# Side-chain changes in a minibinder against a HicB family antitoxin

The target is a bacterial HicB family antitoxin of a type II toxin-antitoxin system.

Target sequence: MDFYTTVLRKSGDYWVALCLENGLVGQGDTKDEAIRKLKEAIESFEEELEKDSDVYSAPISIKELHEFLTVEGKEPISEEYELRAVHA

Starting binder sequence: SQESEEDVESGKPFIAIVNFFLDVLEENGLDFYYDGPVPVIPLTKENAEVLFKELSKVAKEAKKKEGETQAYADFVEAADILLKLLRLIIEINN

Here is the predicted structure of the unmutated complex.
Amino acid sequence: MDFYTTVLRKSGDYWVALCLENGLVGQGDTKDEAIRKLKEAIESFEEELEKDSDVYSAPISIKELHEFLTVEGKEPISEEYELRAVHA
Amino acid sequence: SQESEEDVESGKPFIAIVNFFLDVLEENGLDFYYDGPVPVIPLTKENAEVLFKELSKVAKEAKKKEGETQAYADFVEAADILLKLLRLIIEINN
């Protein structure tokens, strides 16, 4: 499993990347840094999946996705969103 | 064929839908680009409206089969998530 589906948005002066397959996030000062941080989070999580049978992976919930995209469920956090296939 | 039988392959439903999105955007002359080897879909209102319409059709058909295999069930789950994303993009750009 080497490709992940990522929603990327700007948040003030930061970029935030969300992986839909596992709900993990990364943030950074640039798009590339946010994606890099997300990749690091995925790698760490996959190590925990191998070590601990009580850890599991699940796609992001619709509620969590809504919270990622909006402030208090009403206003958008950003006006710029994109969908990317990210290799990790 | 371009969107082969592998579109319902278990294990990668989100990526399968992204590939479907790229085909839809290309067929409709809509915006996407590559950042190196990585496809990037700007989530504009125009893109989201077309993608929502086309994914809804495919998801409706897949829903009829979701009890038959885990692959169809996984696809329907991923499609529901992506339909919610697209609808929110449409709504925030009104």

All structures here are computed, so every effect on binding is a prediction rather than a measurement.

## Step 1: V40→E

Binder V40, on strand 2, rests against target E82 and R84. Should V40→E be adopted, the target is predicted to be held more weakly, so valine stays.

The glutamate forms a salt bridge with target R84 but also lies near the negative charge of target E82, while binder D35 loses its own bridge to R84. The change probably just trades one ion pair for another and adds repulsion.

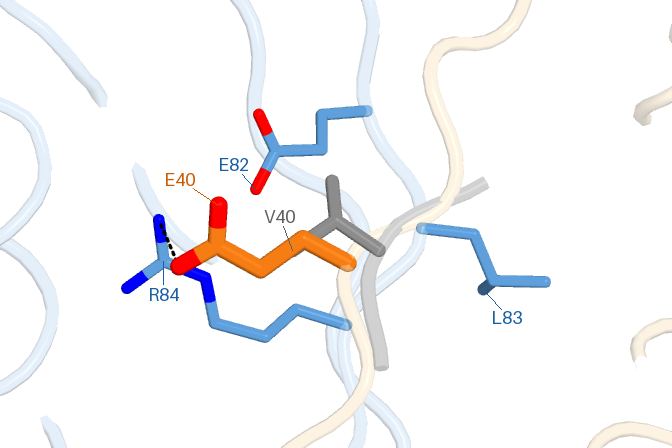
V40→E beside target E82, L83 and R84, with the old side chain gray, the new one orange and target residues blue. The close-ups each come from a single predicted structure, whose polar contacts are dashed; the text follows the consensus of the predictions, so the two can differ.

## Step 2: I81→Y

Binder I81, on helix 4, only grazes target P59, I60, I62 and L65. Predicted binding after I81→Y is about the same, and isoleucine is kept.

Tyrosine settles against these residues and target L20, and hydrogen-bonds to the backbone of target I60. However, binder L82 loses contact with target L20, and binder L85 with target L69. The gains and losses may cancel.

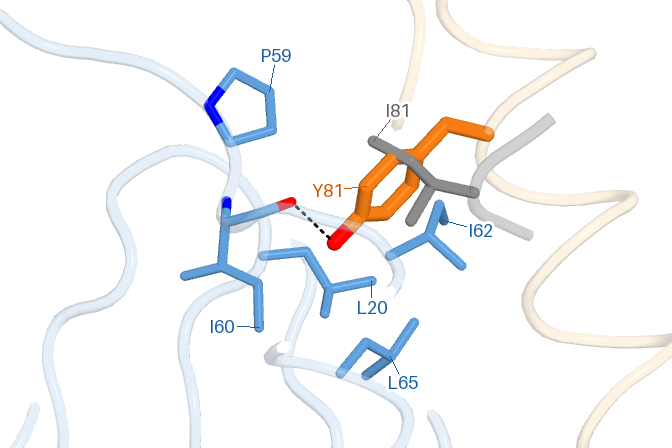
I81→Y with target L20, P59, I60, I62 and L65.

## Step 3: L88→F

Binder L88, on helix 4, lies against target H66 and L69. With L88→F, computed affinity improves over the best design so far, and the change is carried forward.

The ring gives up target H66, keeps L69 and reaches T70, P76 and Y81. Elsewhere, binder V18 now meets target L83. The larger side chain likely covers a mostly nonpolar patch that leucine cannot span.

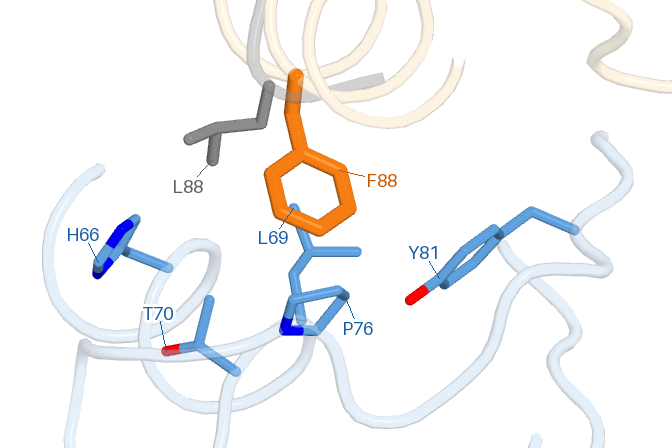
L88→F with target H66, L69, T70, P76 and Y81.

## Step 4: F21→V

Binder F21, on helix 2, contacts target L83. Should F21→V be adopted, a weaker hold on the target is expected, so phenylalanine remains.

Valine makes no lasting contact with the target. Binder V18 also shifts from target L83 to T5, which binder I15 no longer touches. Valine is hydrophobic too, but it appears too short to reach the target's leucine from this position.

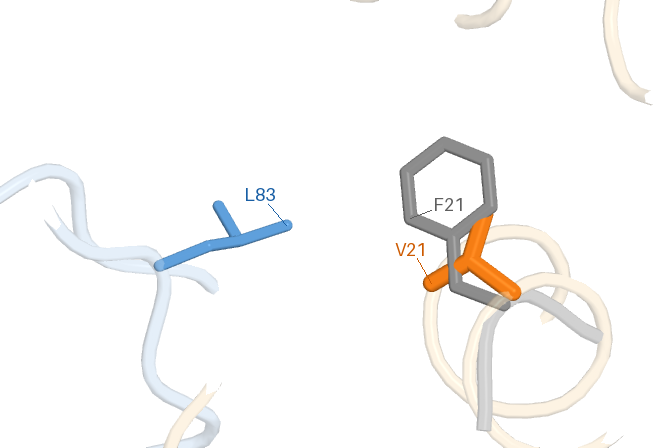
F21→V with target L83.

## Step 5: I81→W

In the best design so far, binder I81 leans on target I60 and I62. Modelled binding after I81→W is far weaker, and the change is dropped.

Tryptophan touches target I60, S61, I62 and L65 and hydrogen-bonds to the I60 backbone. Binder K12 gains contact with target D2, while binder L82 loses target L20. Tyrosine makes similar contacts without a penalty, so these do not explain the drop. The bulkier ring may be harder to accommodate, especially with binder F88 now present.

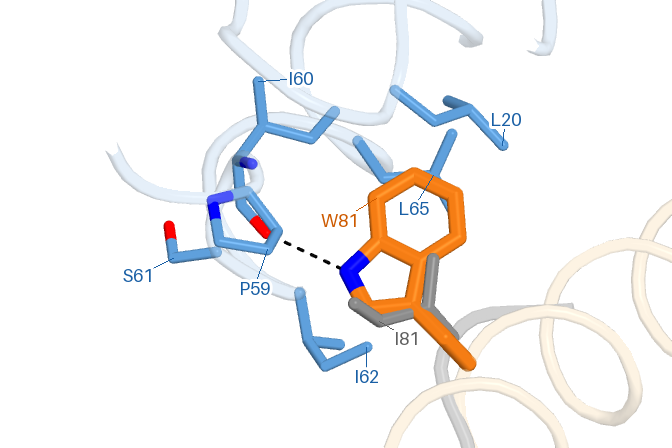
I81→W with target L20, P59, I60, S61, I62 and L65.

## Step 6: L43→F

Binder L43, in the loop after strand 2, lies along target Y81, E82 and L83 and shares a backbone hydrogen bond with Y81. With L43→F, predicted affinity falls below that of the best design so far, which keeps its leucine.

Phenylalanine preserves the hydrogen bond and touches target Y81 and L83, but not E82. Binder L82 also loses target L83. The rigid ring may fit this space poorly and disturb nearby packing.

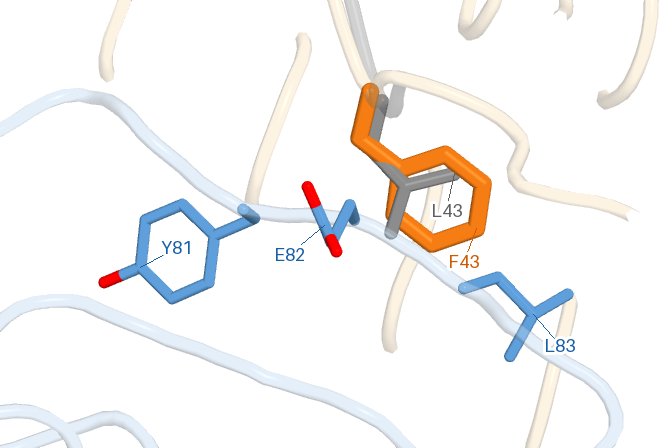
L43→F with target Y81, E82 and L83.

## Step 7: Y33→R

Binder Y33, on strand 1, makes only glancing contact with target K31 and E82. Should Y33→R be adopted, the target is expected to be held about equally tightly, and tyrosine stays.

Arginine forms a salt bridge with target E82 but comes close to the positive charges of target K31 and R84. On this surface of mixed charge, attraction and repulsion plausibly offset each other.

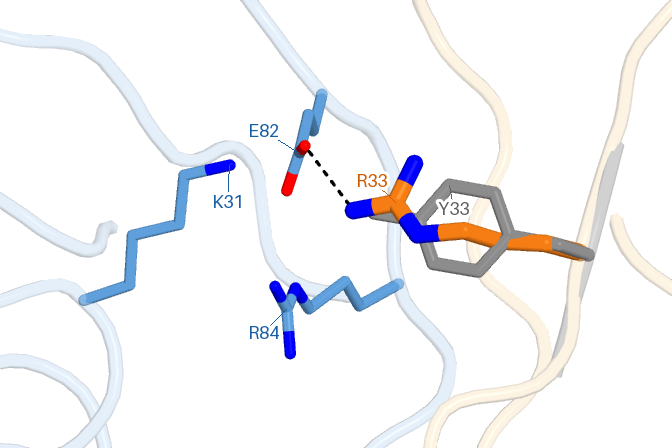
Y33→R with target K31, E82 and R84.

## Step 8: L43→K

The binder's loop leucine, L43, covers target Y81, E82 and L83, with its backbone bonded to Y81. Computed binding after L43→K is much weaker, so the change is set aside.

Lysine touches the same residues, but the backbone hydrogen bond disappears. Binder V18 and I41 lose their packing against target L83, and binder V40 against target E82. A charge in this largely nonpolar spot seems to loosen the neighboring strand as well.

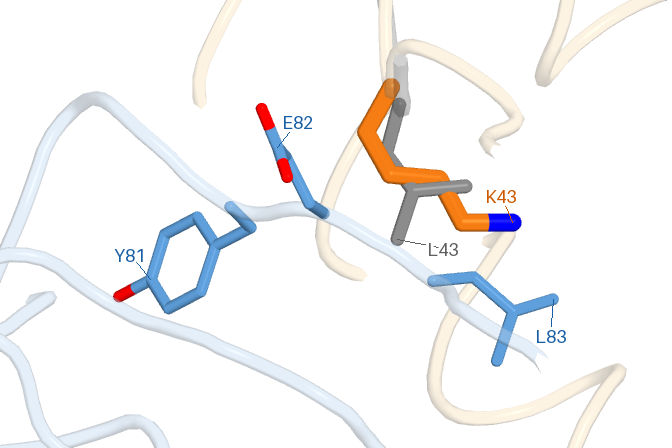
L43→K with target Y81, E82 and L83.

## Step 9: I41→M

Binder I41, on strand 2, meets target L83 through both side-chain packing and a backbone hydrogen bond. With I41→M, predicted affinity stays near that of the best design so far, and isoleucine is retained.

Methionine preserves both interactions. Binder V18 moves from target L83 to T5, and binder I15 loses that threonine. A flexible nonpolar side chain of similar size can apparently do the same job.

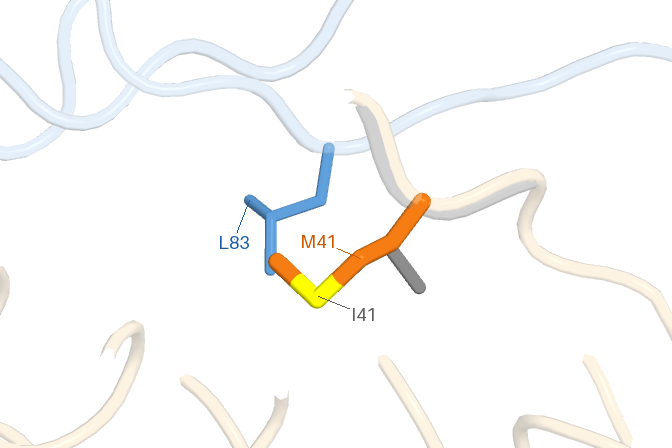
I41→M with target L83.

## Step 10: I41→Q

Binder I41 pairs its backbone with target L83 and presses a hydrocarbon side chain against it. Should I41→Q be adopted, the target is predicted to be held far more weakly, so I41 remains.

The variant cannot be placed on the target with confidence, which leaves its contacts unknown. Since methionine is tolerated and is similar in length, the likely problem is the polar amide, which is costly to bury against leucine.

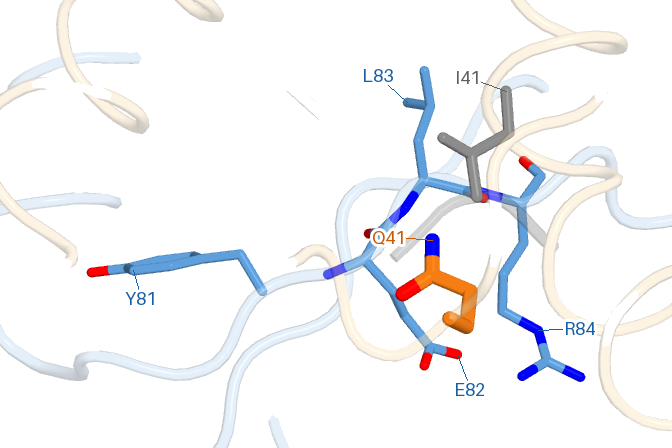
I41→Q, laid onto the earlier design's pose, with target Y81, E82, L83 and R84.

## Step 11: L43→E

Binder L43 offers an uncharged surface to target Y81, E82 and L83. Binding after L43→E is predicted to be far weaker, and leucine is kept.

Glutamate retains these contacts and the backbone bond to target Y81. Elsewhere, binder V40, I81 and L82 lose target E82, I62 and L83, respectively. An intact backbone bond is evidently not enough, and the cost probably lies in stripping water from a carboxylate.

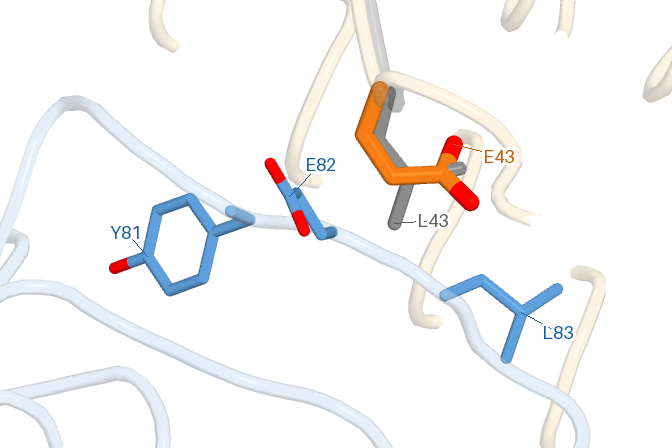
L43→E with target Y81, E82 and L83.

## Step 12: L43→P

Besides touching target Y81, E82 and L83, binder L43 hydrogen-bonds to Y81 through its main chain. With L43→P, modelled affinity drops far below that of the best design so far, and the change is discarded.

Proline touches only target Y81, and the hydrogen bond is gone. Binder V18 and I41 lose packing against target L83, and binder L82 against target L20, although binder K84 gains target L65 and H66. Proline lacks an amide hydrogen and restricts the backbone, which likely frays the strand pairing.

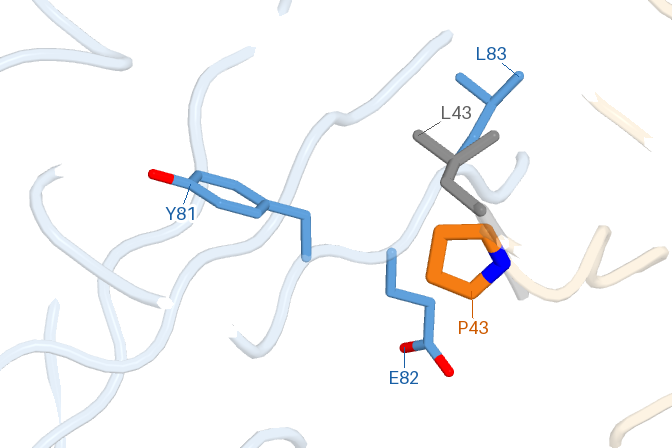
L43→P with target Y81, E82 and L83.

## Step 13: F14→D

Binder F14, on helix 2, sits among target T5, L20, E21 and P59. Should F14→D be adopted, a much weaker hold on the target is expected, so the ring stays.

Aspartate reaches only target T5 and E21, placing its charge beside the like charge of E21. Binder I15 loses target Y4 and T5, and binder V18 loses target L83. Lost hydrophobic packing is the probable cause, perhaps compounded by repulsion.

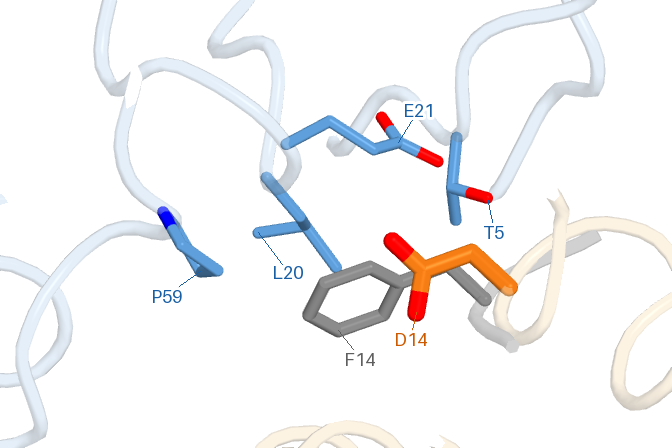
F14→D with target T5, L20, E21 and P59.

## Step 14: L82→W

Binder L82, on helix 4, contacts target L20 and L83. Computed binding after L82→W is far weaker, and leucine remains.

Tryptophan keeps both contacts and adds target T5, which binder F14 loses. That exchange alone hardly explains so large an effect. The bulky ring may crowd a region that is already well filled.

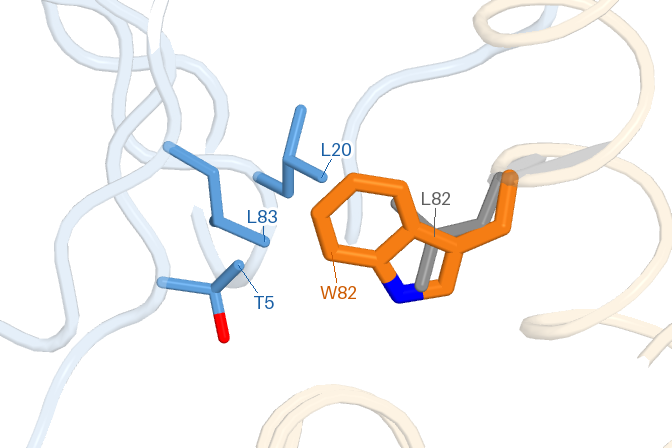
L82→W with target T5, L20 and L83.

## Step 15: F88→A

Binder F88, introduced in step 3, spans target L69, T70, P76 and Y81. With F88→A, predicted affinity is diminished relative to the best design so far, so phenylalanine is retained.

Alanine merely brushes target L69. Together with the leucine comparison, this suggests that the position rewards a side chain large enough to reach across the patch.

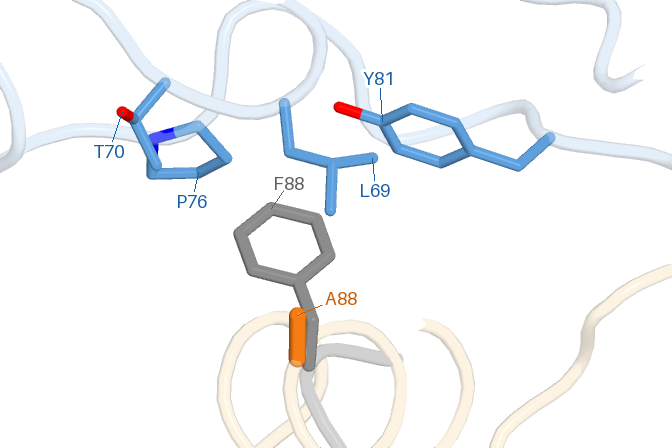
F88→A with target L69, T70, P76 and Y81.

## Step 16: F14→Q

The ring of binder F14 touches target T5, L20, E21 and P59. Should F14→Q be adopted, the target is predicted to be held far more weakly, and F14 stays.

Like aspartate, glutamine keeps target T5 and E21 but loses L20 and P59. Because glutamine is neutral, charge repulsion cannot account for both results. The shared cause is more likely the loss of the ring from these nonpolar residues.

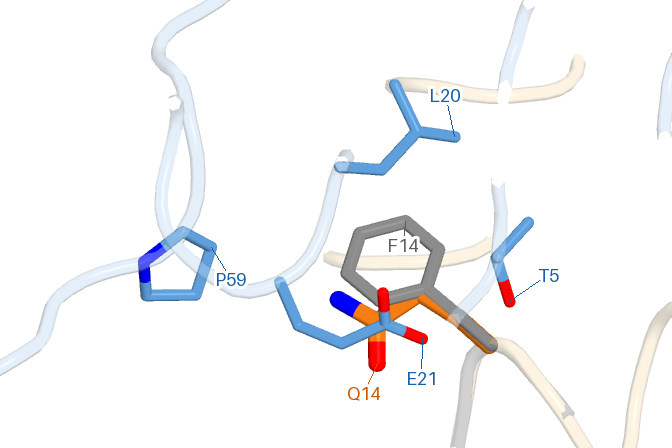
F14→Q with target T5, L20, E21 and P59.

## Step 17: L43→V

Binder L43 extends from its loop across target Y81, E82 and L83. Modelled binding after L43→V is weaker, so the change is not kept.

Valine holds the backbone bond and the contacts with target Y81 and E82, and binder Y33 gains a hydrogen bond to E82. However, valine falls short of target L83. Like phenylalanine, it costs less than a charge or proline, suggesting that nonpolar character and a free backbone amide matter most here, followed by shape.

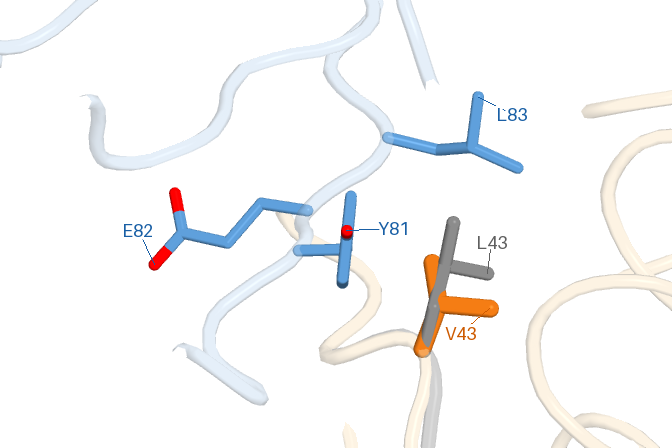
L43→V with target Y81, E82 and L83.

## Step 18: V38→E

Binder V38, on strand 2, scarcely reaches target R84 and A85. With V38→E, predicted affinity rises above that of the best design so far, and the change is carried forward.

Glutamate forms salt bridges with target K39 and R84, lies along A85, V86 and H87, and hydrogen-bonds to the H87 backbone. These gains appear to outweigh the lost contacts of binder V18 with target L83 and binder L82 with target L20. Unlike the glutamate in step 1, this one finds positive partners without a close negative neighbor.

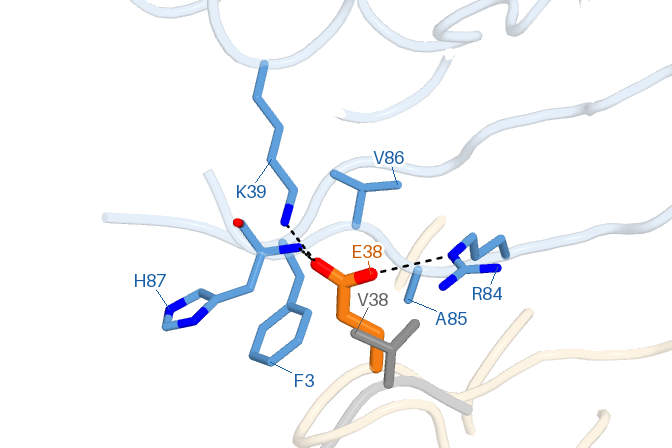
V38→E with target F3, K39, R84, A85, V86 and H87.

## Step 19: K84→Y

Binder K84, on helix 4, rests on target I62. Should K84→Y be adopted, the target is expected to be held about as tightly as before, and lysine stays.

Tyrosine touches target I62, L65 and H66 and hydrogen-bonds to H66, while binder L82 regains target L20. The contacts do not explain why this brings no predicted gain.

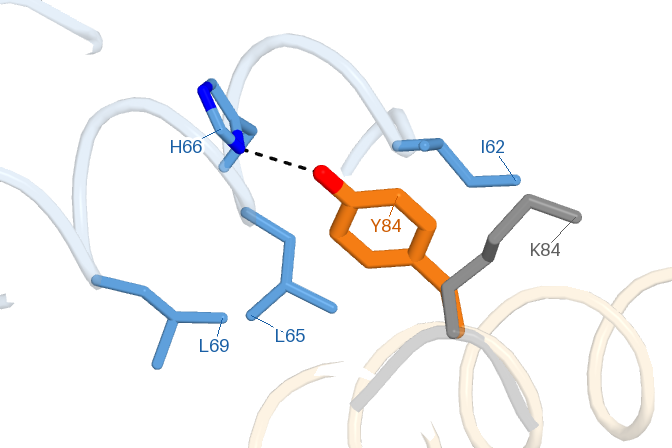
K84→Y with target I62, L65, H66 and L69.

## The best design overall

The best design carries L88→F and V38→E. It is predicted to bind far more strongly than the starting design, and its interface is modelled with confidence.

Final binder sequence: SQESEEDVESGKPFIAIVNFFLDVLEENGLDFYYDGPEPVIPLTKENAEVLFKELSKVAKEAKKKEGETQAYADFVEAADILLKLLRFIIEINN

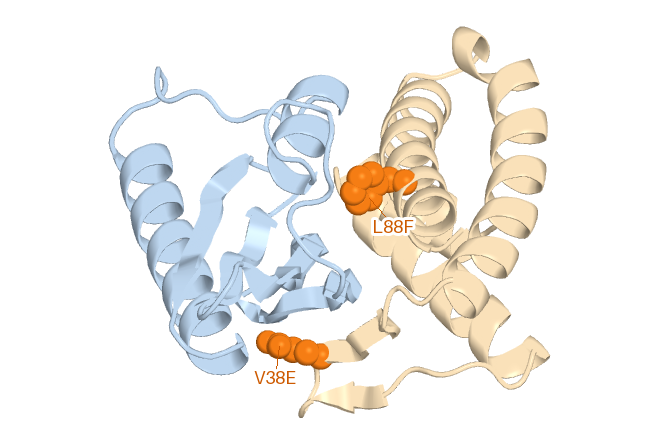
The final complex, with the target pale blue, the binder pale orange and the changed side chains, E38 and F88, as orange spheres.

## What this target wants from a binder

The predictions favor a binder that pairs with the target's strand from Y81 to A85. Binder P39, I41 and L43 make backbone hydrogen bonds to target A85, L83 and Y81, respectively, while binder F21, I41, L43 and L82 surround target L83. Binder position 41 accepts isoleucine or methionine but not glutamine. Position 43 prefers leucine: other nonpolar shapes lower predicted affinity, and either charge or proline lowers it greatly.

Phenylalanine is favored at binder position 14, against target L20 and P59; at 21, against target L83; and at 88, across target L69, T70, P76 and Y81. The smaller or polar residues tried at these positions all fare worse. Bulk is not a general benefit, however. Tryptophan at binder 81 or 82 is strongly disfavored, and tyrosine at 81 or 84 adds contacts without a predicted gain.

Charge is favored where its surroundings complement it, as with binder E38 near target K39 and R84. The predictions argue against relying on a new salt bridge that also brings like charges together, which gains nothing at binder position 33 and weakens modelled binding at position 40.